# Shaping a nanobody against a ribonuclease P protein

Let's begin with the leucine that ends the target's chain, an exposed greasy side chain at one edge of our site. The target is the ribonuclease P protein component of a Flavobacteriaceae bacterium, and our binder is a nanobody.

Target sequence: MIILPPKNNALKLRPLRGNNKIDSLFKNGLTSHSPALILKFQLDDNSLLKEFCVSVSKKKIPRAVDRNKIKRLLREIIRKNYNSIPSGKFLFIYNNNQIPTFASLCNEIEKLLNGL

Starting nanobody: QVQLVESGGGLAQAGGSLRLSCAASGRYSRAYPRAWFRQPPGKEREFVAAGISVDGSTYYADSVKGRFTISRDNAKNTVYLQMNSLKPEDTAVYYCAALNTNDVSNPDKVTYWGQGTQVTVSS

In silico complex, binder last:
């Protein structure tokens, strides 16, 4: 039986916003990685709030249309994995030169989150 | 909540060795870098050594470099500090720390502390 989170918990997965927060994650955040992804993150055991943003390496994926497609896939997969995301701040960076499939991103996101 | 439990402290002679252990438990405990700090008598806590769990990077205070080695057993979620060539100035309470940042040498950024274990090095 899959136990779904309460509705208010589902609404606490929010966009990570603010240059200072994002810069802090780049400089001081914890790091986890998979073949195509880098995850910068900070945990917050005192909160129910989960904030995330996605980024795609402009150096690796030069065309904006491709980057935007990858960003949309990442956001969809991350939202579906709400229950696997701890409370805190998360920056997911796609860092590969190949355009991913939905299935490959699902596998990598799930492995990253399960490894936490 | 992460809990840290140190063990392995005690009395050693100068030139001797001790190995400290820090077992971690609690949800997401594996994601936190672990560090060792120490508090010598009458002094503030100072950084000793750290390991970044993801990339395996290690860092050491200059005063212990070449003598102390930090290591990790991922299966036991335990971090070790092998202390060789001990000196009387290594006498301190040694604290295990878990940090929510890669800036691992700053005690003000420690998220969880262990209880501490006494190390005494005699001449």
């Amino acid at each position: 039986m899959i136990i779904l989170p309460p509705k208010n918990n589902a609404l606490k997965l929010r966009p990570l916003r603010g240059n200072n927060k994002i810069d802090s994650l780049f400089k001081n955040g914890l790091t986890s990685h998979s073949p195509a992804l880098i995850l910068k993150f900070q945990l917050d055991d005192n909160s129910l709030l989960k904030e995330f943003c996605v980024s795609v390496s402009k150096k690796k994926i030069p065309r904006a249309v491709d980057r935007n497609k990858i960003k949309r896939l990442l956001r969809e997969i991350i939202r579906k994995n709400y229950n696997s995301i701890p409370s805190g701040k998360f920056l997911f960076i796609y860092n590969n030169n190949q355009i991913p499939t939905f299935a490959s991103l699902c596998n990598e996101i799930e492995k990253l989150l399960n490894g936490l | 909540q992460v809990q840290l439990v140190e063990s392995g402290g005690g009395l050693a002679q100068a030139g001797g060795s001790l190995r400290l252990s820090c077992a971690a438990s609690g949800r997401y405990s594996r994601a936190y870098p672990r560090a060792w700090f120490r508090q010598p008598p009458g002094k503030e806590r100072e950084f000793v050594a750290a390991g970044i769990s993801v990339d395996g990077s290690t860092y050491y205070a200059d005063s212990v470099k070449g003598r102390f080695t930090i290591s990790r057993d991922n299966a036991k979620n335990t971090v070790y500090l092998q202390m060789n060539s001990l000196k009387p100035e290594d006498t301190a309470v040694y604290y295990c720390a878990a940090l929510n940042t890669n800036d691992v040498s700053n005690p003000d950024k420690v998220t969880y502390w262990g209880q501490g274990t006494q190390v005494t090095v005699s001449s």

Every structure and effect here comes from computational prediction, and none has been confirmed by experiment. Numbering runs sequentially along each chain, without an antibody scheme.

That leucine is L116. At the outset, the binder's CDR1 loop packs against it and the target's P86, F41, L43 and L30. CDR2 rests on the target's T31 and S32, while CDR3 hydrogen-bonds to the target's D45 and the backbone of N28, G29 and L43. Each step modifies the best design so far, the parent sequence.

## A31G and P33A

Predicted binding for the A31G, P33A variant is much stronger than for the parent sequence. In CDR1, A31 packs on the target's F41, whereas glycine only grazes it, and alanine keeps the proline's contact with the target's L30. Nearby, binder R27 and Y28 gain hydrogen bonds to the target's N83 backbone, and Y28 packs on S84. Perhaps a smaller, more flexible loop settles better. We keep both substitutions.

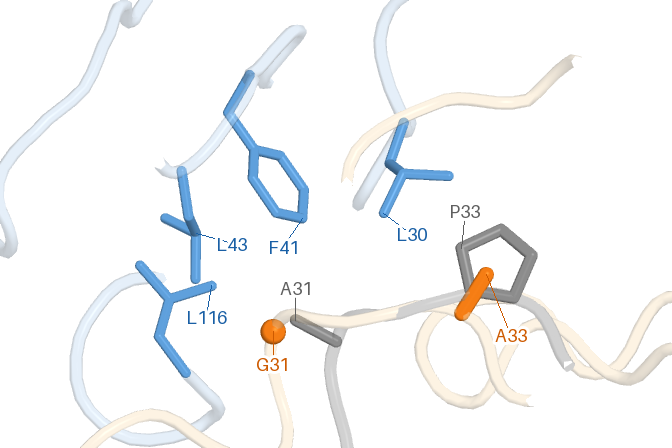
A31G and P33A beside target L30, F41, L43 and L116, with old side chains gray, new ones orange and target residues blue. In every panel, a dashed line is a polar contact in that particular model; the text counts only contacts that most of the models share.

## R30Q, Y32K and Y112F

Next we assess R30Q, Y32K and Y112F, and modelled binding is far weaker, with no reliable pose. In the parent sequence, CDR1's R30 bonds to the target's N114 and L116 backbone, Y32 packs on L43, and both Y32 and CDR3's Y112 bond to the target's D45. Both tyrosine hydroxyls disappear, though we cannot apportion the blame.

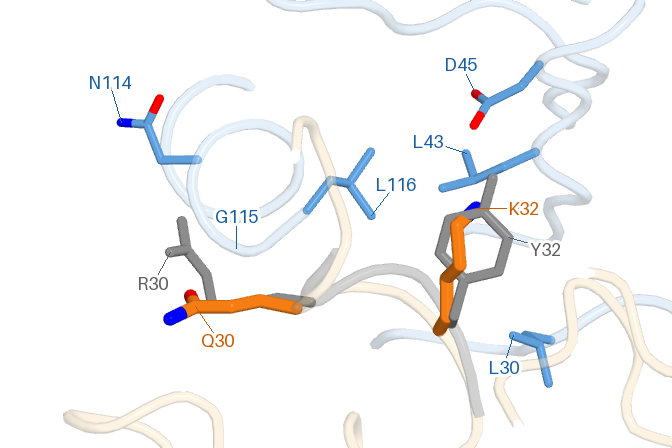
Y32K and R30Q, laid onto the earlier pose, near target L43, D45, N114 and L116.

## G31E and Y32L

The G31E, Y32L variant is predicted to bind much less strongly, and finds no convincing placement. Glutamate would put a charge where binder G31 skims the target's hydrophobic L30, F41, L43 and L116. Leucine cannot reproduce the tyrosine's hydrogen bond to the target's D45. Either could be costly.

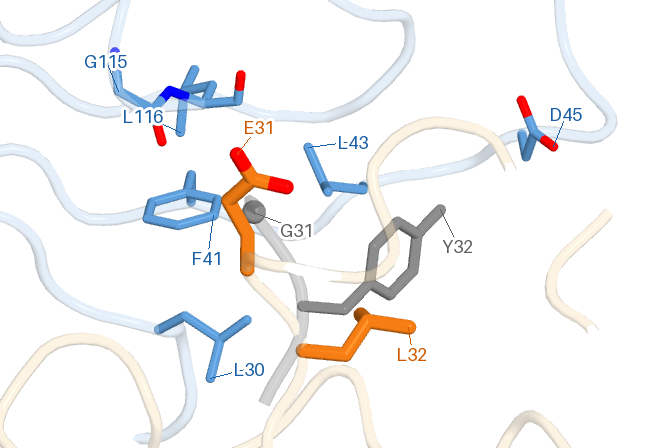
G31E and Y32L with target L30, F41, L43, D45 and L116.

## R30I, Y32G and T101R

With R30I, Y32G and T101R, we expect binding to fall sharply, and the pose becomes uncertain. Isoleucine lacks arginine's hydrogen-bond donors for the target's chain end, and glycine leaves no ring against its L43. In CDR3, a long arginine replaces the threonine that bonds to the target's N28 backbone.

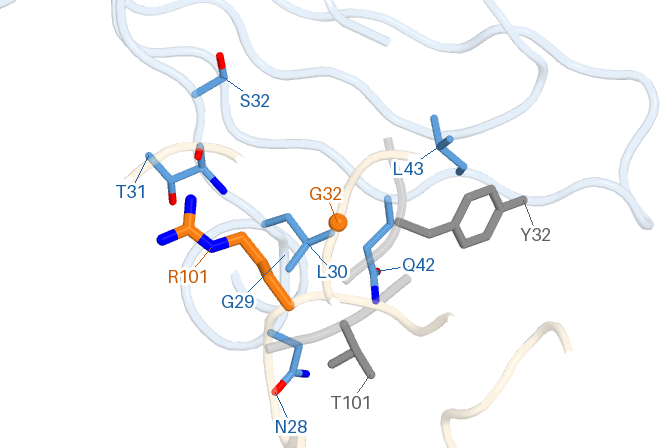
T101R and Y32G, laid onto the earlier pose, near target N28, L30, Q42 and L43.

## D55N and D108S

Together, D55N and D108S enhance the predicted affinity. In CDR2, D55 only brushes the target's T31, and asparagine makes no lasting contact here. Position 108, in CDR3, makes none before or after. Two negative charges go, but the contacts don't explain the gain. Both substitutions enter the parent sequence.

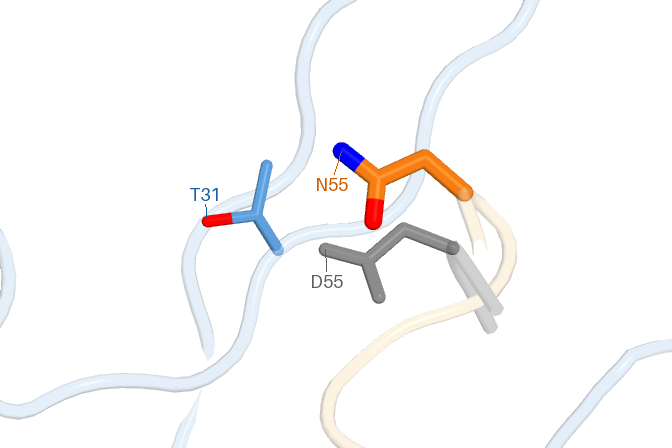
D55N beside target T31.

## L99I and N102Y

Computed binding strength for L99I with N102Y is far below that of the parent sequence. In CDR3, either residue at 99 just grazes the target's L30. Tyrosine at 102 retains asparagine's contacts with the target's N28 but loses the bond to its K27 backbone. Binder N100 and T101 also lose bonds, to the target's Q42 and N28. A bulky ring may suit this backbone edge poorly.

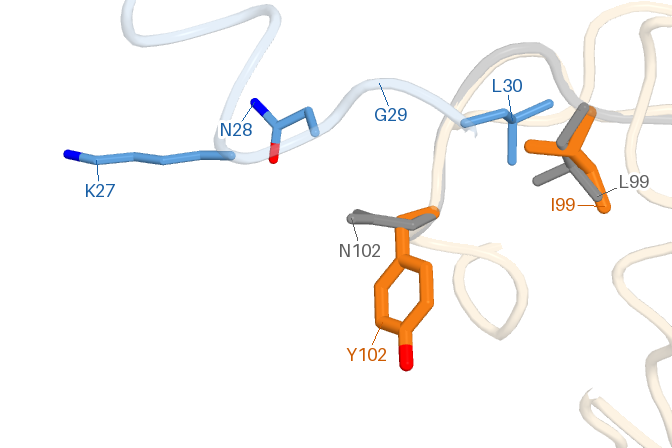
N102Y and L99I with target K27, N28, G29 and L30.

## R34M, S53F and L99I

When we turn to R34M, S53F and L99I, modelled binding is stronger. Neither M34 in CDR1 nor F53 in CDR2 holds a steady target contact, and I99 still skims the target's L30. Yet binder I52 now packs on that leucine and V54 on the target's F41, suggesting indirect reshaping of the loops.

Notice that the same N100 and T101 bonds vanish as in the previous step, which casts suspicion on N102Y there. All three substitutions carry forward, and in this new parent sequence N55 bonds to the target's T31 backbone.

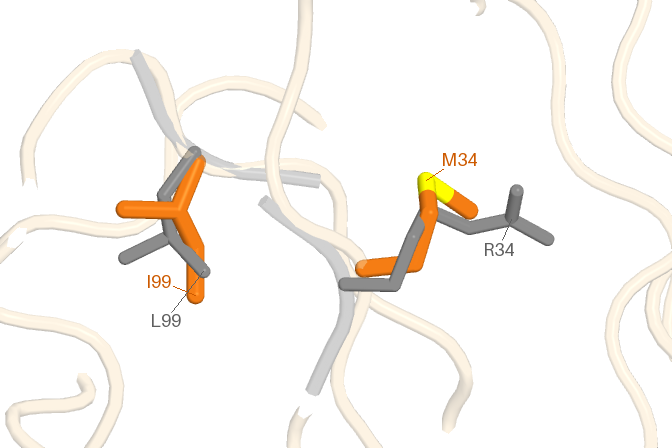
L99I and R34M, with no target residue close enough to be drawn.

## G31A, A33N and I99L

The G31A, A33N, I99L variant is predicted to bind far less strongly. Alanine packs on the target's F41 again, while positions 33 and 99 keep their contacts with its L30. But binder R27 and Y28 let go of the target's N83, and Y28 leaves S84. That mirrors our first step, hinting that even a methyl group at 31 displaces CDR1.

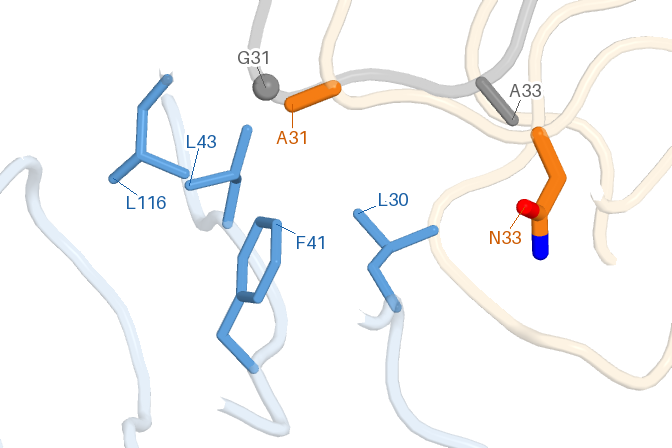
G31A and A33N with target L30, F41, L43 and L116.

## G31A and N55D

Bring in G31A and N55D, and binding is expected to drop steeply, with no dependable pose. The methyl returns to CDR1, and aspartate lacks the amide donor with which asparagine can bond to the target's T31 backbone. The starting design docks with both residues, so context evidently matters.

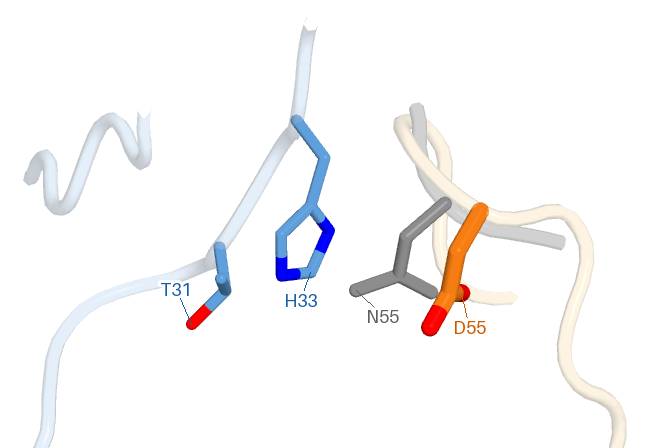
N55D, laid onto the earlier pose, near target T31 and H33.

## G31V and I99L

G31V with I99L greatly reduces the predicted affinity and leaves the complex unresolved. Both parent residues touch the target only lightly. Valine matches the hydrophobic character of the target's F41, L43 and L116, but there may be no room for it. Leucine at 99 appears in earlier parent sequences, making valine the likelier culprit.

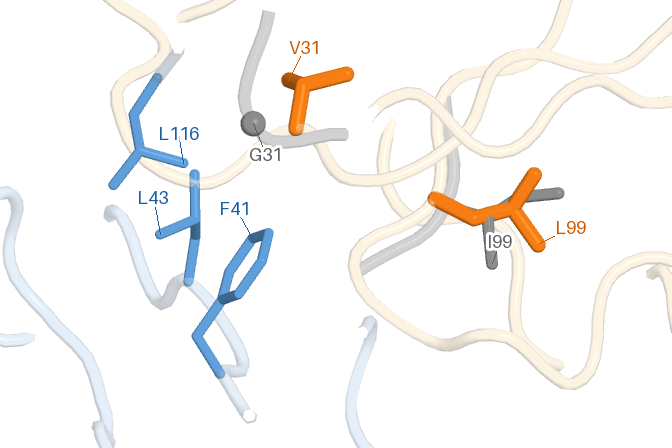
G31V and I99L, laid onto the earlier pose, near target F41, L43 and L116.

## G31A, A33N and F53N

For G31A, A33N and F53N, computed binding is much weaker than for the parent sequence. Binder N33 only brushes the target's L30, and position 53 remains without steady contact. Once again A31 packs on the target's F41 while R27 and Y28 release N83 and S84, apparently a poor trade.

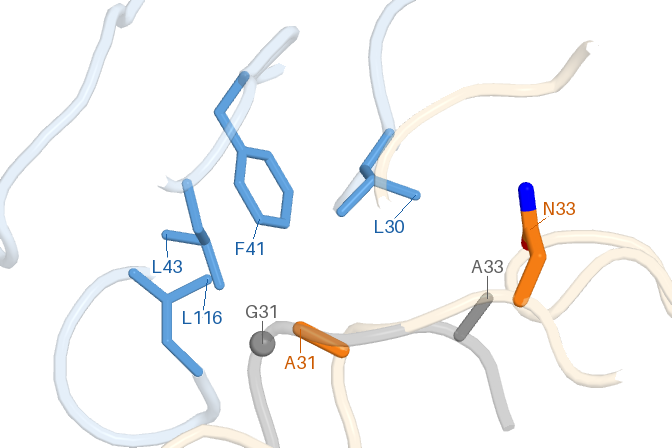
G31A and A33N beside target L30, F41, L43 and L116.

## Y28R, N55R and Y112T

Now we assess Y28R, N55R and Y112T, and predicted binding is weaker. Arginine at 28 still packs on the target's P86 and L116, and bonds to the S84 and L113 backbone instead of N83. However, binder R55 loses the bond to the target's T31, and T112, probably too short, loses the one to D45. Binder R27 also releases the target's N83.

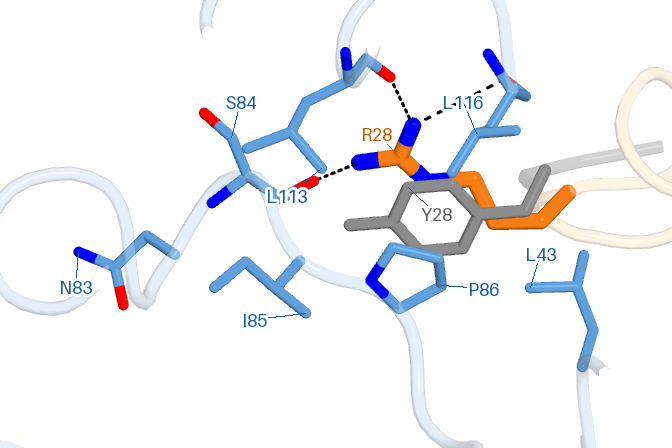
Y28R among target N83, S84, P86, L113 and L116.

## N100H, T101Y and N102S

The N100H, T101Y, N102S variant is modelled as binding far less strongly, in a shifted pose. In the parent sequence, binder N100 and T101 pack on the target's Q42, N100 bonds to the L43 backbone, and N102 to the backbone from K27 to G29. The new rings merely graze the target's F41 and L30, and serine holds nothing steadily. Asparagine's amide, both donor and acceptor, seems well suited to this exposed backbone.

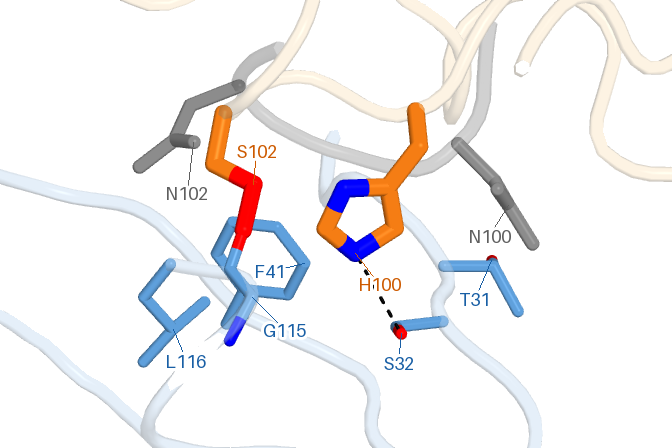
N102S and N100H, with the old binder laid onto the new pose, near target T31, S32, F41 and L116.

## R30V, A33L and I52T

With R30V, A33L and I52T, expected binding decreases greatly, and no trustworthy pose emerges. Valine cannot make arginine's bonds to the target's N114 and L116. Binder A33 and I52 both pack on the target's L30, so leucine may crowd that spot while threonine offers it less hydrophobic surface.

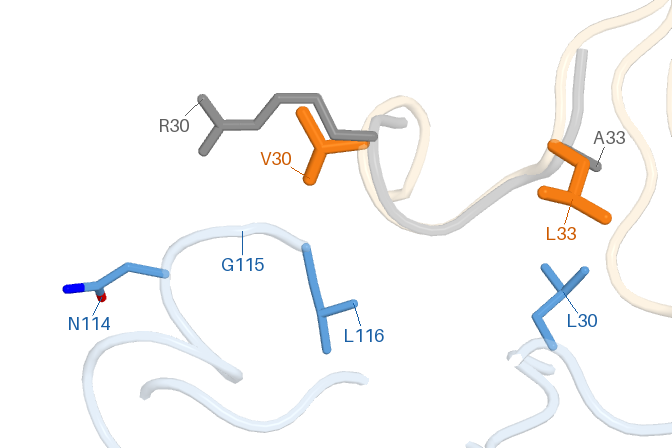
R30V and A33L, laid onto the earlier pose, near target L30, N114 and L116.

## R27Y and N55Y

R27Y with N55Y brings a large loss of predicted affinity. Binder Y55 packs on the target's H33 but gives up the T31 bond. Y27 loses the bond to the target's N83, and its neighbour Y28 comes away from N83, S84 and P86. The added packing apparently cannot compensate.

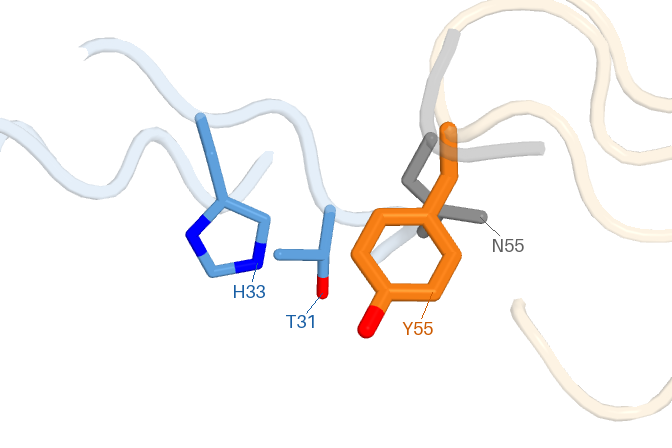
N55Y beside target T31 and H33.

## G31I, I99V and N100M

Modelled binding strength for G31I, I99V and N100M is far lower, without a credible pose. Isoleucine adds bulk where binder G31 lies close to the target's F41, valine trims a marginal contact with L30, and methionine lacks asparagine's amide for bonding to the L43 backbone. Their effects cannot be separated.

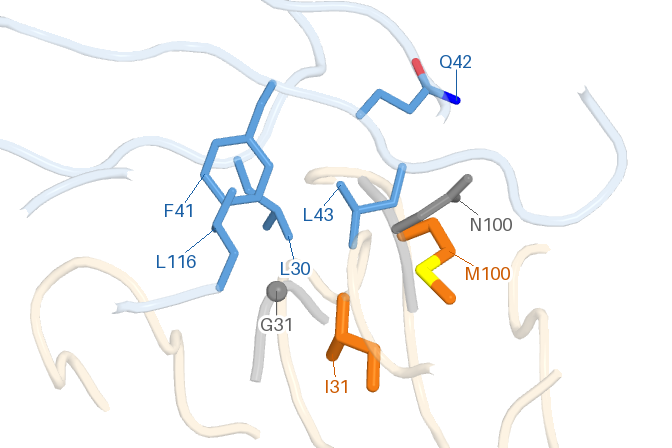
N100M and G31I, laid onto the earlier pose, near target F41, Q42, L43 and L116.

## F53W and N55D

We assess F53W with N55D, and computed binding is weaker than for the parent sequence. Neither ring at 53 holds a steady contact, and aspartate loses the bond to the target's T31. Further away, binder R30 loses its bonds to the target's N114 and L116, and A33 leaves L30, so the disturbance seems to reach CDR1.

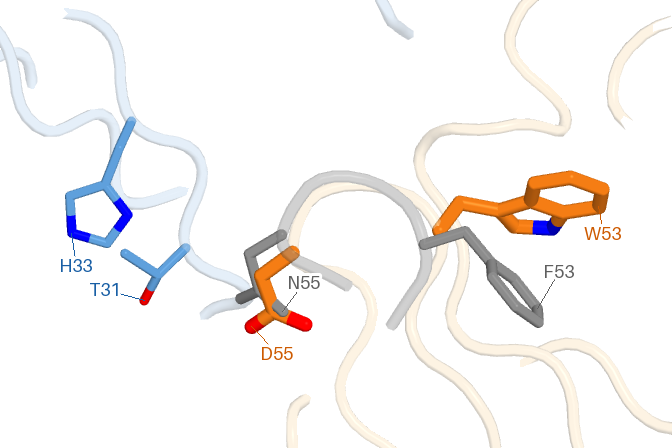
N55D and F53W near target T31 and H33.

## What this target wants

The best design carries A31G, P33A, R34M, S53F, D55N, L99I and D108S. It has a confidently modelled interface and is predicted to bind far better than our starting point.

Final sequence: QVQLVESGGGLAQAGGSLRLSCAASGRYSRGYAMAWFRQPPGKEREFVAAGIFVNGSTYYADSVKGRFTISRDNAKNTVYLQMNSLKPEDTAVYYCAAINTNDVSNPSKVTYWGQGTQVTVSS

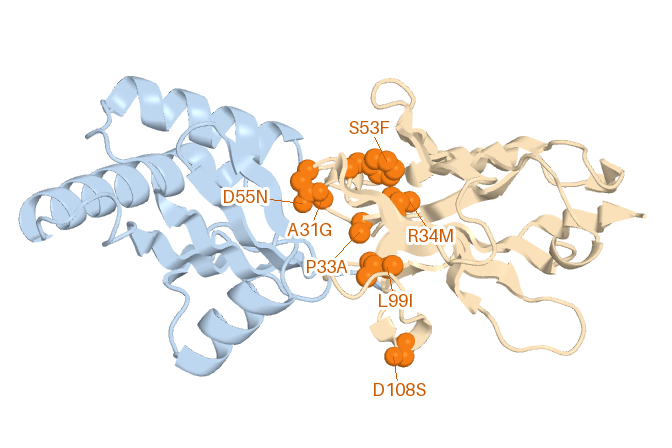
The whole final complex, with the target pale blue, the binder pale orange and side chains that differ from the start as orange spheres.

Because substitutions come in groups, individual preferences remain inferences. In CDR1, the predictions favor R27 and Y28 against the target's N83 to P86 stretch, and R30 bonding to the backbone at its chain end. They favor glycine at 31, where every variant with a side chain fares much worse. Binder Y32 covers the target's L43 and, with Y112, offers a hydroxyl to D45.

The target's L30 and F41 appear to want compact hydrophobic partners, here A33, I52 and V54. Its exposed backbone suits asparagines at binder positions 55, 100 and 102. The predictions argue against bulk at 31 or 33, aspartate at 55, and trading these backbone-bonding side chains for aromatic or greasy ones.